# Mutations in a nanobody modelled against a bacterial GxxExxY protein

Target, a bacterial GxxExxY protein or one domain of it: MEEKILYKDESYELVGCAYRVFNSLGYGDHERIYGNAYVIELEEKGFKFKRELCCRRFHKGKQVGKYFLDFLVKKEHHIVVELKVGREIHLRFKKQVLQYLQATGIRLGIIFLFSPSGVVFERIIL

Starting nanobody (VHH): EVQLVESGGGVVQPGGSLRLSCVASRIPFPQSFMAWYRQTPGNQRDWLATIFPNDNTIYADSVKGRFTVSRDNAKNTVYLQMNSLRPEDTALYYCRDNDESYWGQGTLVTVSS

This is the structural model for those sequences.
Amino acid sequence: MEEKILYKDESYELVGCAYRVFNSLGYGDHERIYGNAYVIELEEKGFKFKRELCCRRFHKGKQVGKYFLDFLVKKEHHIVVELKVGREIHLRFKKQVLQYLQATGIRLGIIFLFSPSGVVFERIIL
Amino acid sequence: EVQLVESGGGVVQPGGSLRLSCVASRIPFPQSFMAWYRQTPGNQRDWLATIFPNDNTIYADSVKGRFTVSRDNAKNTVYLQMNSLRPEDTALYYCRDNDESYWGQGTLVTVSS
């Protein structure tokens, strides 16, 4: 049987990090607070990471805008991690992650939603 | 619509065991990420364990070594085996599909002497 979880060990660790943040904070804090807690989790698990990945958009060779993704993380493989607080993962967020993966050749992004109903996550695979 | 039905709760003495079941309908169960949560009055739900489509599992520290999650894809059922139960495990227990935002009615576990 072919493996169904790309970069499975790193995926499990990153998912575990989000769950532990949720158990500590619950729902109702500002998104930045979840990001700061996630940094603590990444450090404890030995991930290297960068925050606030700048993604620029162009029209006719001129920059017309930019957006930011929360994390690029690594142990063995580069993985994009995006954190959101709310009730659903909007299509806009999925498209932004996918665009970054396509531009960089990174194969996996994970969006974590901290919601009143618990942690929801979606994996975006190139 | 998706339906999640938890069962197997009851009253048990400290140190005892229970096995909870969650039957899911109208989801692509073999590909699902299934999780167990619990809730005490006045508190938010706490995550306990998740079982992945490939049957790998992760656990909250509070239950690691005592609880085991498993699944039976033929029956669209996820299980939570709870051993060495403590009074602090008294709660309403829920299962959840990661891809859907549904909660069932839950099943009550009471651990008391």
């Amino acid at each position: 049987m072919e493996e169904k979880i790309l970069y499975k060990d790193e995926s499990y660790e990153l998912v575990g990090c989000a769950y532990r943040v949720f158990n500590s904070l619950g729902y109702g804090d500002h998104e930045r607070i979840y990001g700061n807690a996630y940094v603590i989790e990444l450090e404890e698990k030995g991930f290297k990471f960068k925050r606030e990945l700048c993604c620029r958009r162009f029209h006719k060779g001129k920059q017309v805008g930019k957006y930011f993704l929360d994390f690029l993380v690594k142990k063995e493989h580069h993985i994009v991690v995006e954190l959101k607080v709310g009730r659903e993962i909007h299509l806009r967020f999925k498209k932004q992650v996918l665009q970054y993966l396509q531009a960089t050749g990174i194969r996996l992004g994970i969006i974590f939603l901290f919601s009143p109903s618990g942690v929801v996550f979606e994996r975006i695979i190139l | 619509e998706v339906q999640l039905v938890e069962s197997g709760g009851g009253v048990v003495q400290p140190g005892g065991s229970l096995r909870l079941s969650c039957v899911a309908s109208r989801i692509p169960f073999p590909q699902s990420f299934m999780a167990w949560y619990r809730q005490t009055p006045g508190n938010q739900r706490d995550w306990l364990a998740t079982i992945f489509p490939n049957d790998n599992t992760i656990y909250a520290d509070s239950v690691k070594g005592r609880f085991t999650v498993s699944r039976d894809n033929a029956k669209n059922t996820v299980y939570l085996q709870m051993n060495s139960l403590r009074p602090e495990d008294t709660a309403l227990y829920y299962c959840r599909d990661n891809d859907e935002s549904y909660w069932g009615q839950g099943t009550l576990v009471t651990v008391s002497s």

The site combined a helical face of the target (including Tyr12, Val15, Tyr19, Phe22 and Asn23), a strand from Gly118 to Phe121, and nearby loops. Binder CDR2 lay against the helical face, CDR3 met the strand, and framework residues touched both. Numbering ran sequentially along each chain, without an antibody scheme.

Every structure and binding outcome here came from prediction, and nothing was measured. Each mutant was made from, and compared with, the working design, the best obtained up to that point.

## S101I

Predicted affinity fell with S101I in CDR3, and the mutation was dropped. Binder Ser101 had made no stable contact with the target, and the mutant could not be placed reliably, so the contacts offered no explanation.

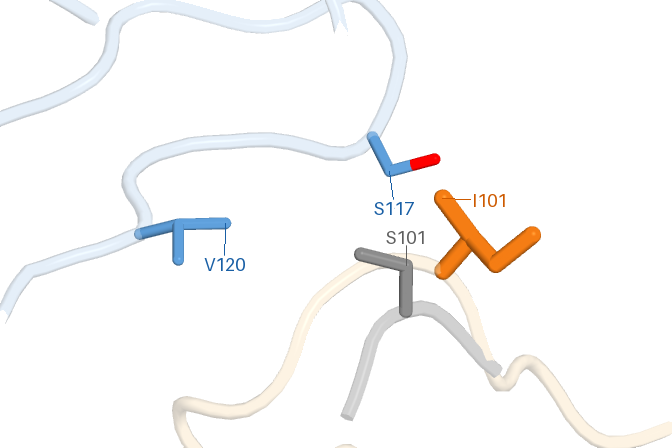
S101I near target Ser117 and Val120, with the old side chain gray, the new one orange and target residues blue. The close-ups each come from a single predicted structure, whose polar contacts are dashed; the text goes by what most predictions agree on, which may be fewer bonds.

## N98S

N98S in CDR3 was predicted to diminish binding greatly and was discarded. Binder Asn98 had rested against target Phe121 and hydrogen-bonded to its backbone. The mutant had no dependable pose, perhaps because serine was too short to reach the strand.

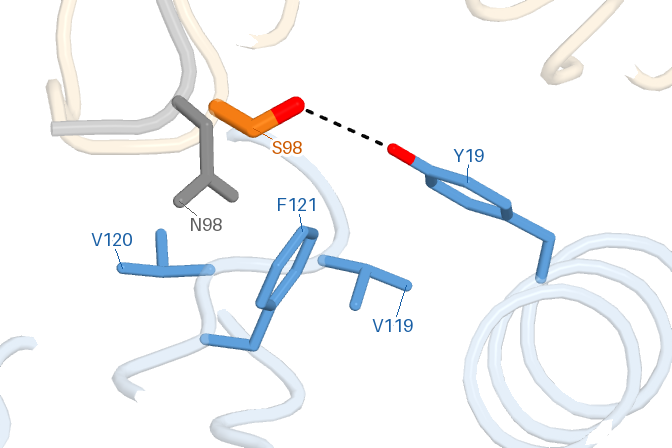
N98S with target Tyr19, Val119, Val120 and Phe121.

## N56W

N56W in CDR2 left the score about level and was not kept. Binder Asn56 had packed against and hydrogen-bonded to target Tyr12. The mutant docked differently, with Trp56 against target Lys48, Phe49, Leu72, Lys74 and His78, so the tie said little about tryptophan at the original site.

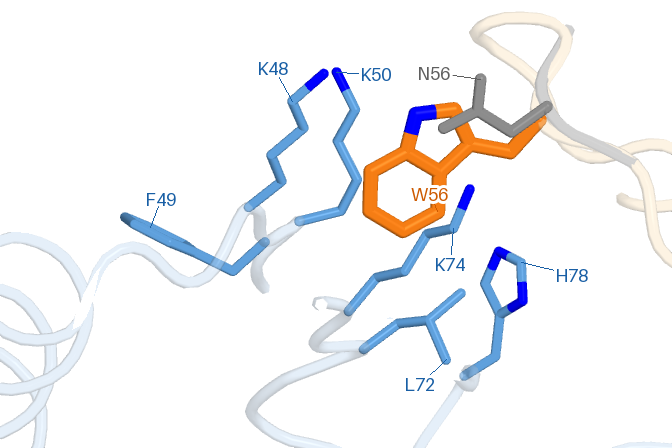
N56W with target Lys48, Phe49, Lys50, Leu72, Lys74 and His78, the old binder laid onto the new pose.

## F33T

With F33T in CDR1, predicted affinity rose, and the mutant became the working design. Binder residue 33 lay against target Phe121 both before and after. The compact threonine may have fitted beside that ring more easily than phenylalanine had.

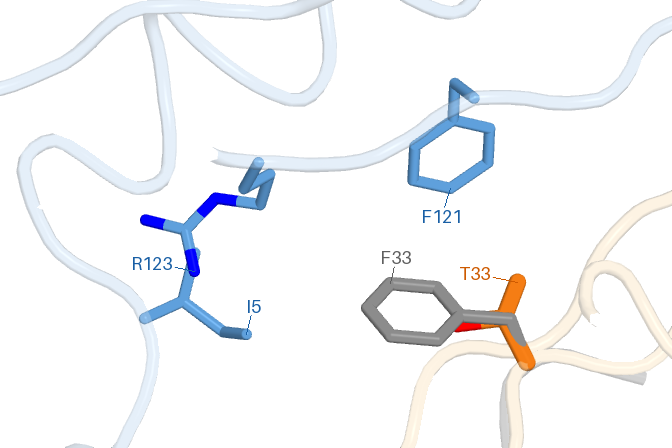
F33T with target Ile5, Phe121 and Arg123.

## N54D

N54D in CDR2 was expected to help and was carried forward. Binder Asp54 kept the asparagine's hydrogen bond to target Tyr12 and also packed against that residue. A carboxylate is a strong acceptor for a tyrosine hydroxyl, which may have contributed.

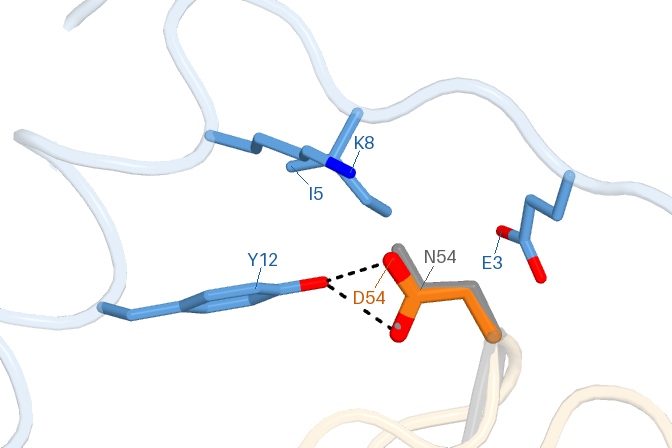
N54D with target Glu3, Ile5, Lys8 and Tyr12.

## P30S

Predicted affinity was essentially unchanged by P30S in CDR1, so proline stayed. Neither binder residue engaged the target consistently, and the rigidity of proline appeared dispensable here.

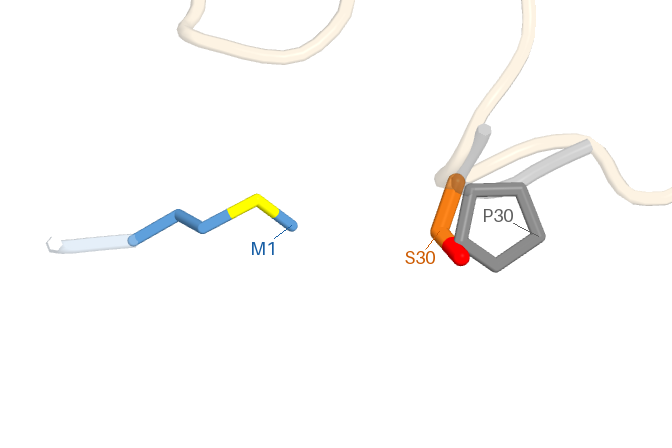
P30S near target Met1.

## A35W

The CDR1 mutant A35W was far inferior by the score and was set aside. Binder Ala35 had only grazed target Tyr19, and with tryptophan no convincing complex formed. That faint contact probably did not mean there was room for an indole ring.

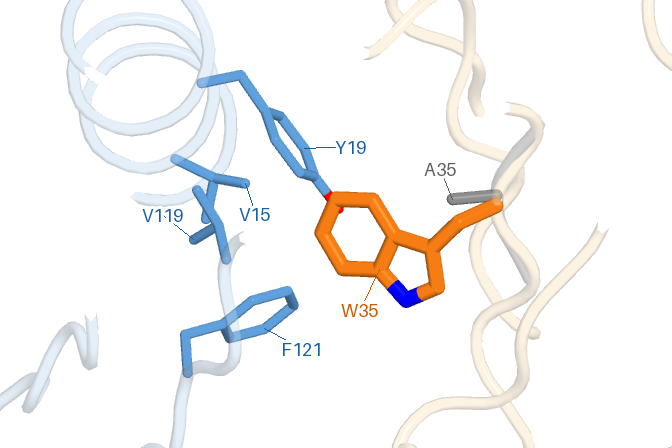
A35W laid onto the earlier pose, with target Val15, Tyr19, Val119 and Phe121.

## N56P

N56P was expected to hurt badly and was not retained. Binder Pro56 lay against target Tyr12, as Asn56 had in the working design, and binder Arg96 gained contact with target Gly118. The contacts did not account for the loss, although proline, which restricts the backbone and lacks an amide hydrogen, may have strained CDR2.

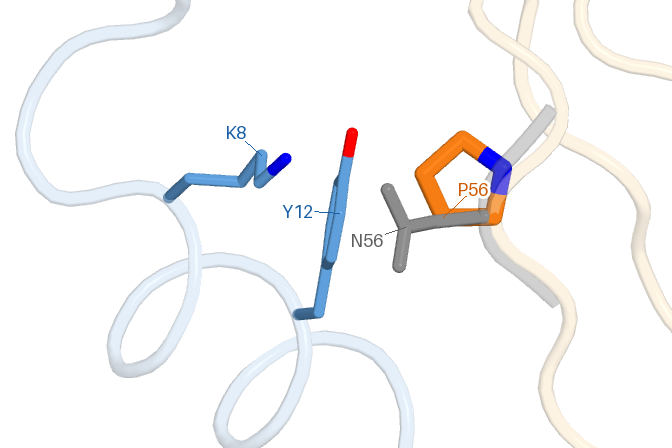
N56P with target Lys8 and Tyr12.

## P30F

P30F was neutral by the score and was not adopted. Like proline and serine, phenylalanine at binder position 30 found no lasting partner on the target, so its added hydrophobic surface went unused.

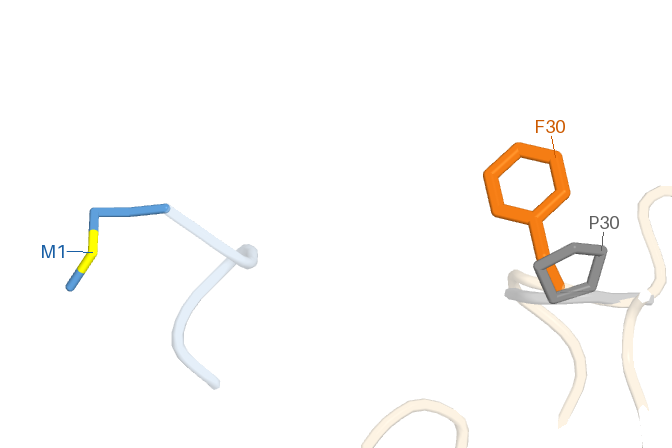
P30F near target Met1.

## F52I

Predicted affinity fell sharply with F52I in CDR2, and phenylalanine was retained. Binder Phe52 had bridged target Tyr12, Val15 and Phe121, whereas isoleucine reached only Tyr12. Binder Asp54 also lost its hydrogen bond to Tyr12, and Ile58 its packing on target Tyr19, although Trp47 gained packing on target Asn23. The broad ring seemed to seat the whole loop.

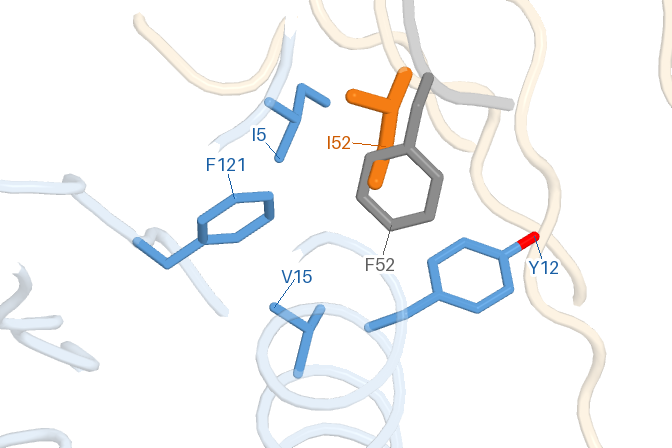
F52I with target Ile5, Tyr12, Val15 and Phe121.

## I58L

I58L in CDR2 was predicted to boost binding and joined the working design. Both isomers at binder position 58 covered target Val15 and Tyr19. With the partners unchanged, the gain may have come from leucine's more distant branch fitting this hydrophobic patch better.

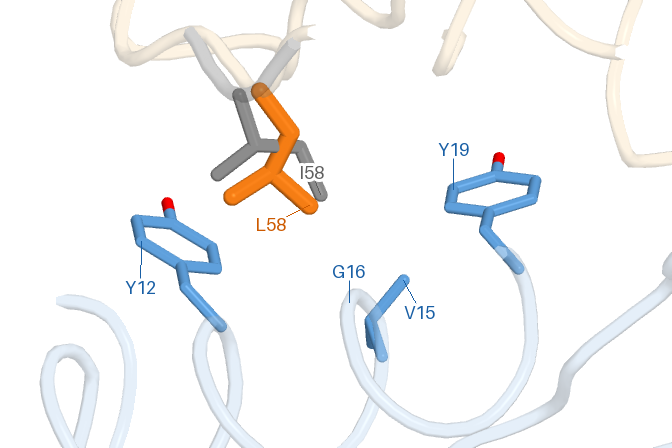
I58L with target Tyr12, Val15, Gly16 and Tyr19.

## F29V

The CDR1 mutant F29V was inferior by the score and was dropped. Neither side chain made steady contact with the target. Elsewhere, binder Arg96 gained a hydrogen bond to target Ser117 and packing on Gly118, while binder Trp103 lost its hydrogen bond to Ser117. The effect was presumably indirect, perhaps through weaker internal support for CDR1.

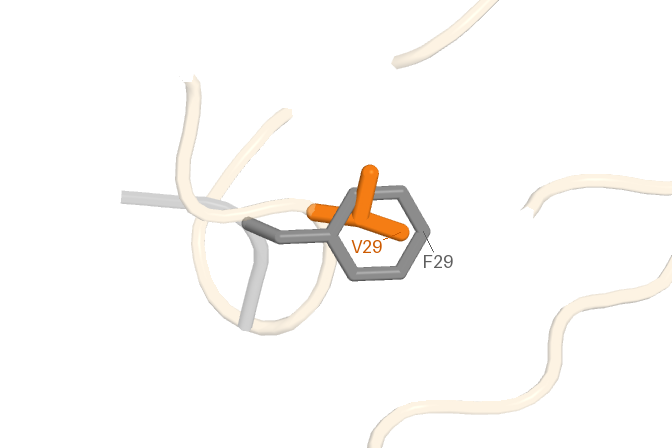
F29V, with no target residue close enough to be drawn.

## L58D

L58D was predicted to diminish binding severely and was rejected. Binder Leu58 had covered target Val15 and Tyr19, and the mutant lacked a reliable pose. Burying a charge against that largely nonpolar surface was probably costly.

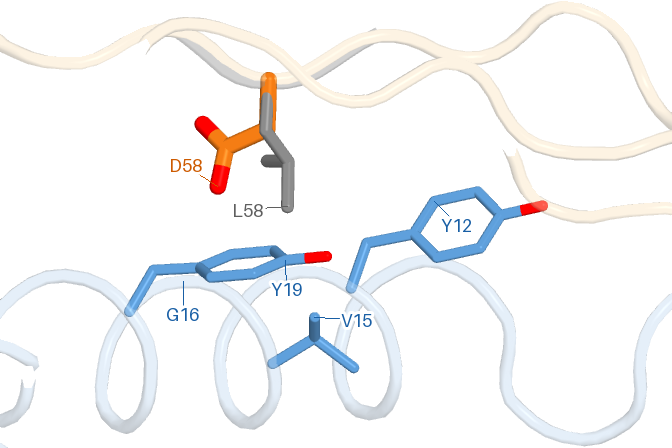
L58D laid onto the earlier pose, with target Tyr12, Val15, Gly16 and Tyr19.

## T33M

With T33M, predicted affinity fell steeply, so threonine stayed. Binder Thr33 had sat against target Phe121, whereas the mutant could not be docked with confidence. Size alone was an unlikely cause, since phenylalanine had been accommodated earlier, but methionine's long, flexible chain may have fitted poorly.

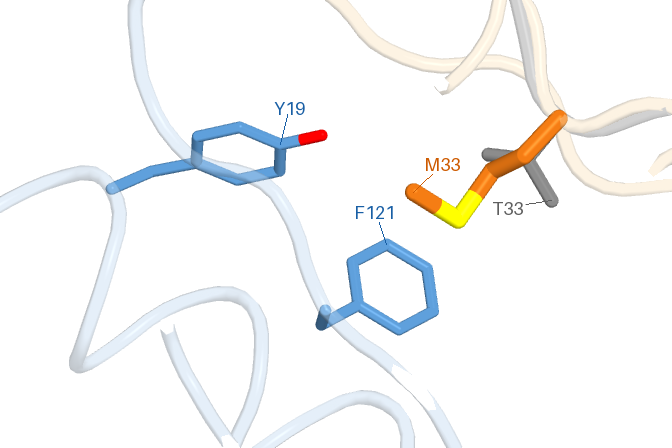
T33M laid onto the earlier pose, with target Tyr19 and Phe121.

## L58M

L58M made no appreciable difference to predicted affinity, and leucine was kept. Binder Met58 still covered target Val15 and Tyr19 and extended to Tyr12 and Gly16. Binder Arg96 gained a hydrogen bond to target Ser117, but Phe52 lost contact with Val15. The longer side chain may have gained ground at its neighbour's expense.

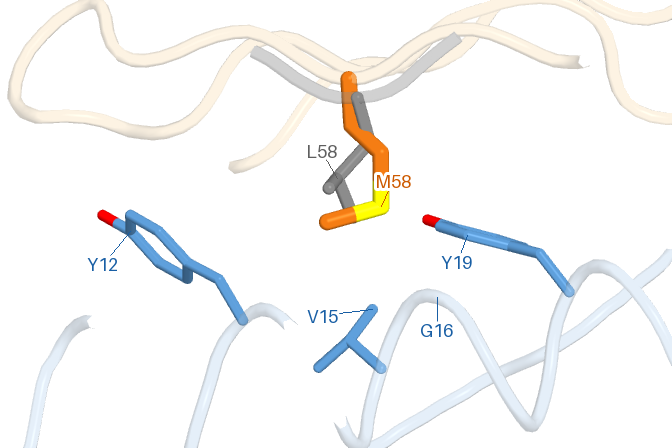
L58M with target Tyr12, Val15, Gly16 and Tyr19.

## S101I in the later background

Repeated in the updated working design, S101I scored about even and was not kept. Both serine and isoleucine at this binder position merely brushed target Ser117. The earlier penalty therefore seemed to depend on the rest of the sequence.

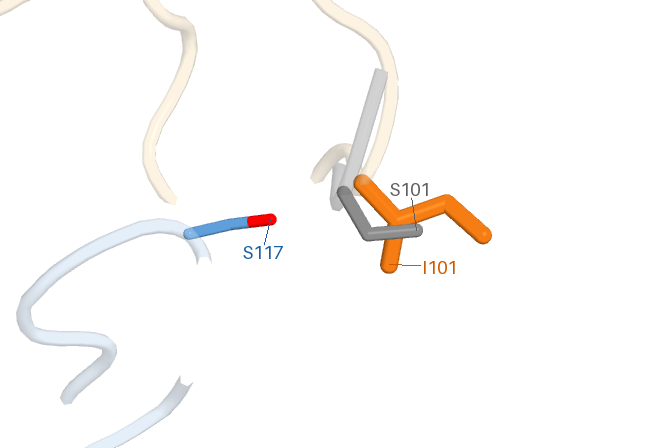
S101I with target Ser117.

## S101D

S101D was expected to hurt substantially and was discarded. Binder Asp101 formed a hydrogen bond to target Ser117, which serine had barely reached. However, binder Arg96 lost its packing and backbone hydrogen bond there while gaining contact with Gly118, and binder Tyr37 lost contact with target Phe22. The new bond apparently did not repay the disturbance.

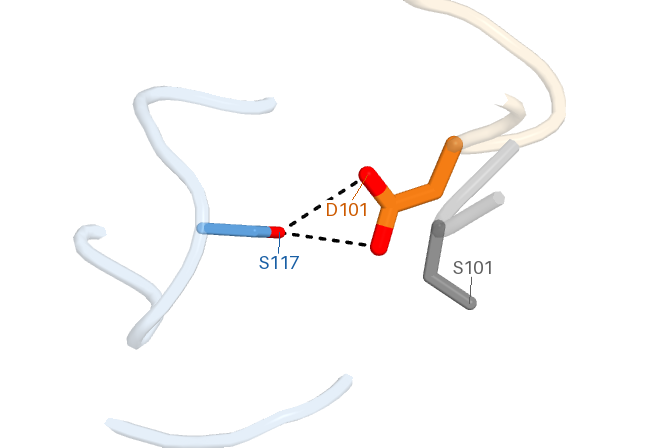
S101D with target Ser117.

## N98F

The N98F mutant was markedly inferior by the score and was not kept. Binder Asn98 had packed against target Val120 and Phe121 and hydrogen-bonded to the Phe121 backbone, a bond that a phenyl ring cannot make. As with serine, no trustworthy pose emerged, suggesting that both the length and the polarity of asparagine mattered.

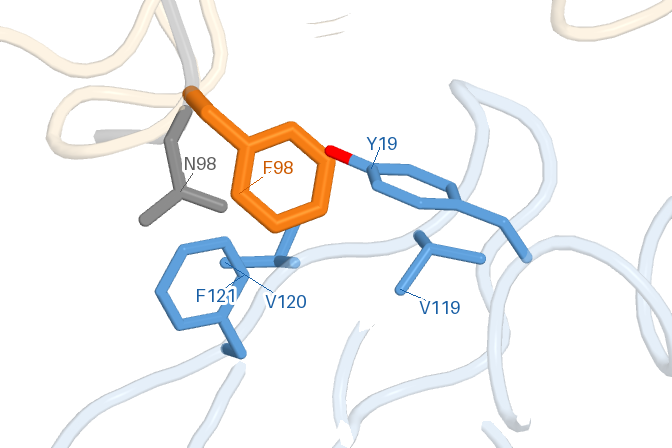
N98F laid onto the earlier pose, with target Tyr19, Val119, Val120 and Phe121.

## R96Q

Predicted affinity rose with R96Q in CDR3, and the mutation was adopted. Binder Gln96 kept the hydrogen bond to the target Val119 backbone but gave up arginine's packing and backbone bond at Ser117. Binder Asp54 gained a salt bridge to target Lys8 and Trp103 gained contact with target Gly118, while Asn98 lost contact with target Val120. The shorter, neutral side chain may have let the interface settle more favorably.

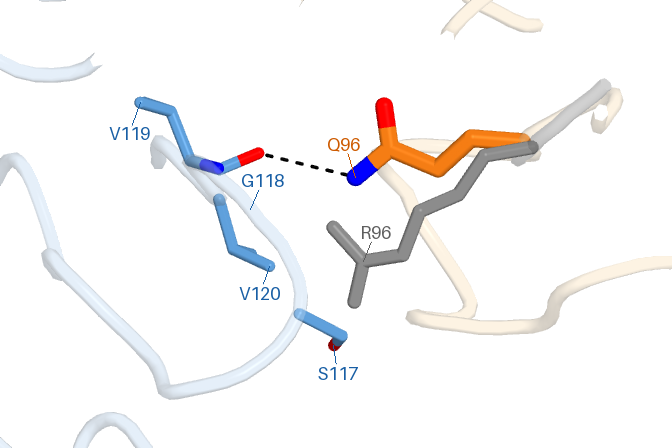
R96Q with target Ser117, Gly118, Val119 and Val120.

## Final design

The best design overall carried F33T, N54D, I58L and R96Q. It was far superior to the starting nanobody by the score, and its interface was predicted with confidence.

Final sequence: EVQLVESGGGVVQPGGSLRLSCVASRIPFPQSTMAWYRQTPGNQRDWLATIFPDDNTLYADSVKGRFTVSRDNAKNTVYLQMNSLRPEDTALYYCQDNDESYWGQGTLVTVSS

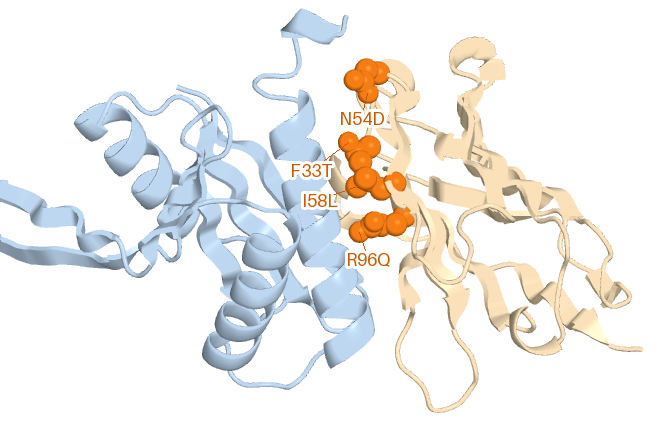
The final complex, with the target pale blue, the binder pale orange and side chains that differ from the start as orange spheres.

## What the predictions favored

On the helical face, the predictions favored an aromatic ring at binder position 52 against target Tyr12 and Val15, leucine or methionine at 58 over Val15 and Tyr19, and aspartate at 54 beside Tyr12 and Lys8. Along the strand, they favored neutral amides, binder Gln96 and Asn98, bonded to the backbone of target Val119 and Phe121, with a compact threonine at 33 against Phe121. Binder Tyr37, Gln44, Arg45, Trp47, Thr50 and Trp103 also carried the modelled interface but were never varied.

The predictions disfavored bulk at binder position 35, methionine at 33, proline at 56, aspartate at 58 or 101, and the smaller replacements tried for Phe29 and Phe52. Position 30 was permissive, whereas both substitutions for Asn98 were heavily penalized. Overall, the models favored nonpolar side chains fitted to the helix and amides able to reach the strand's backbone.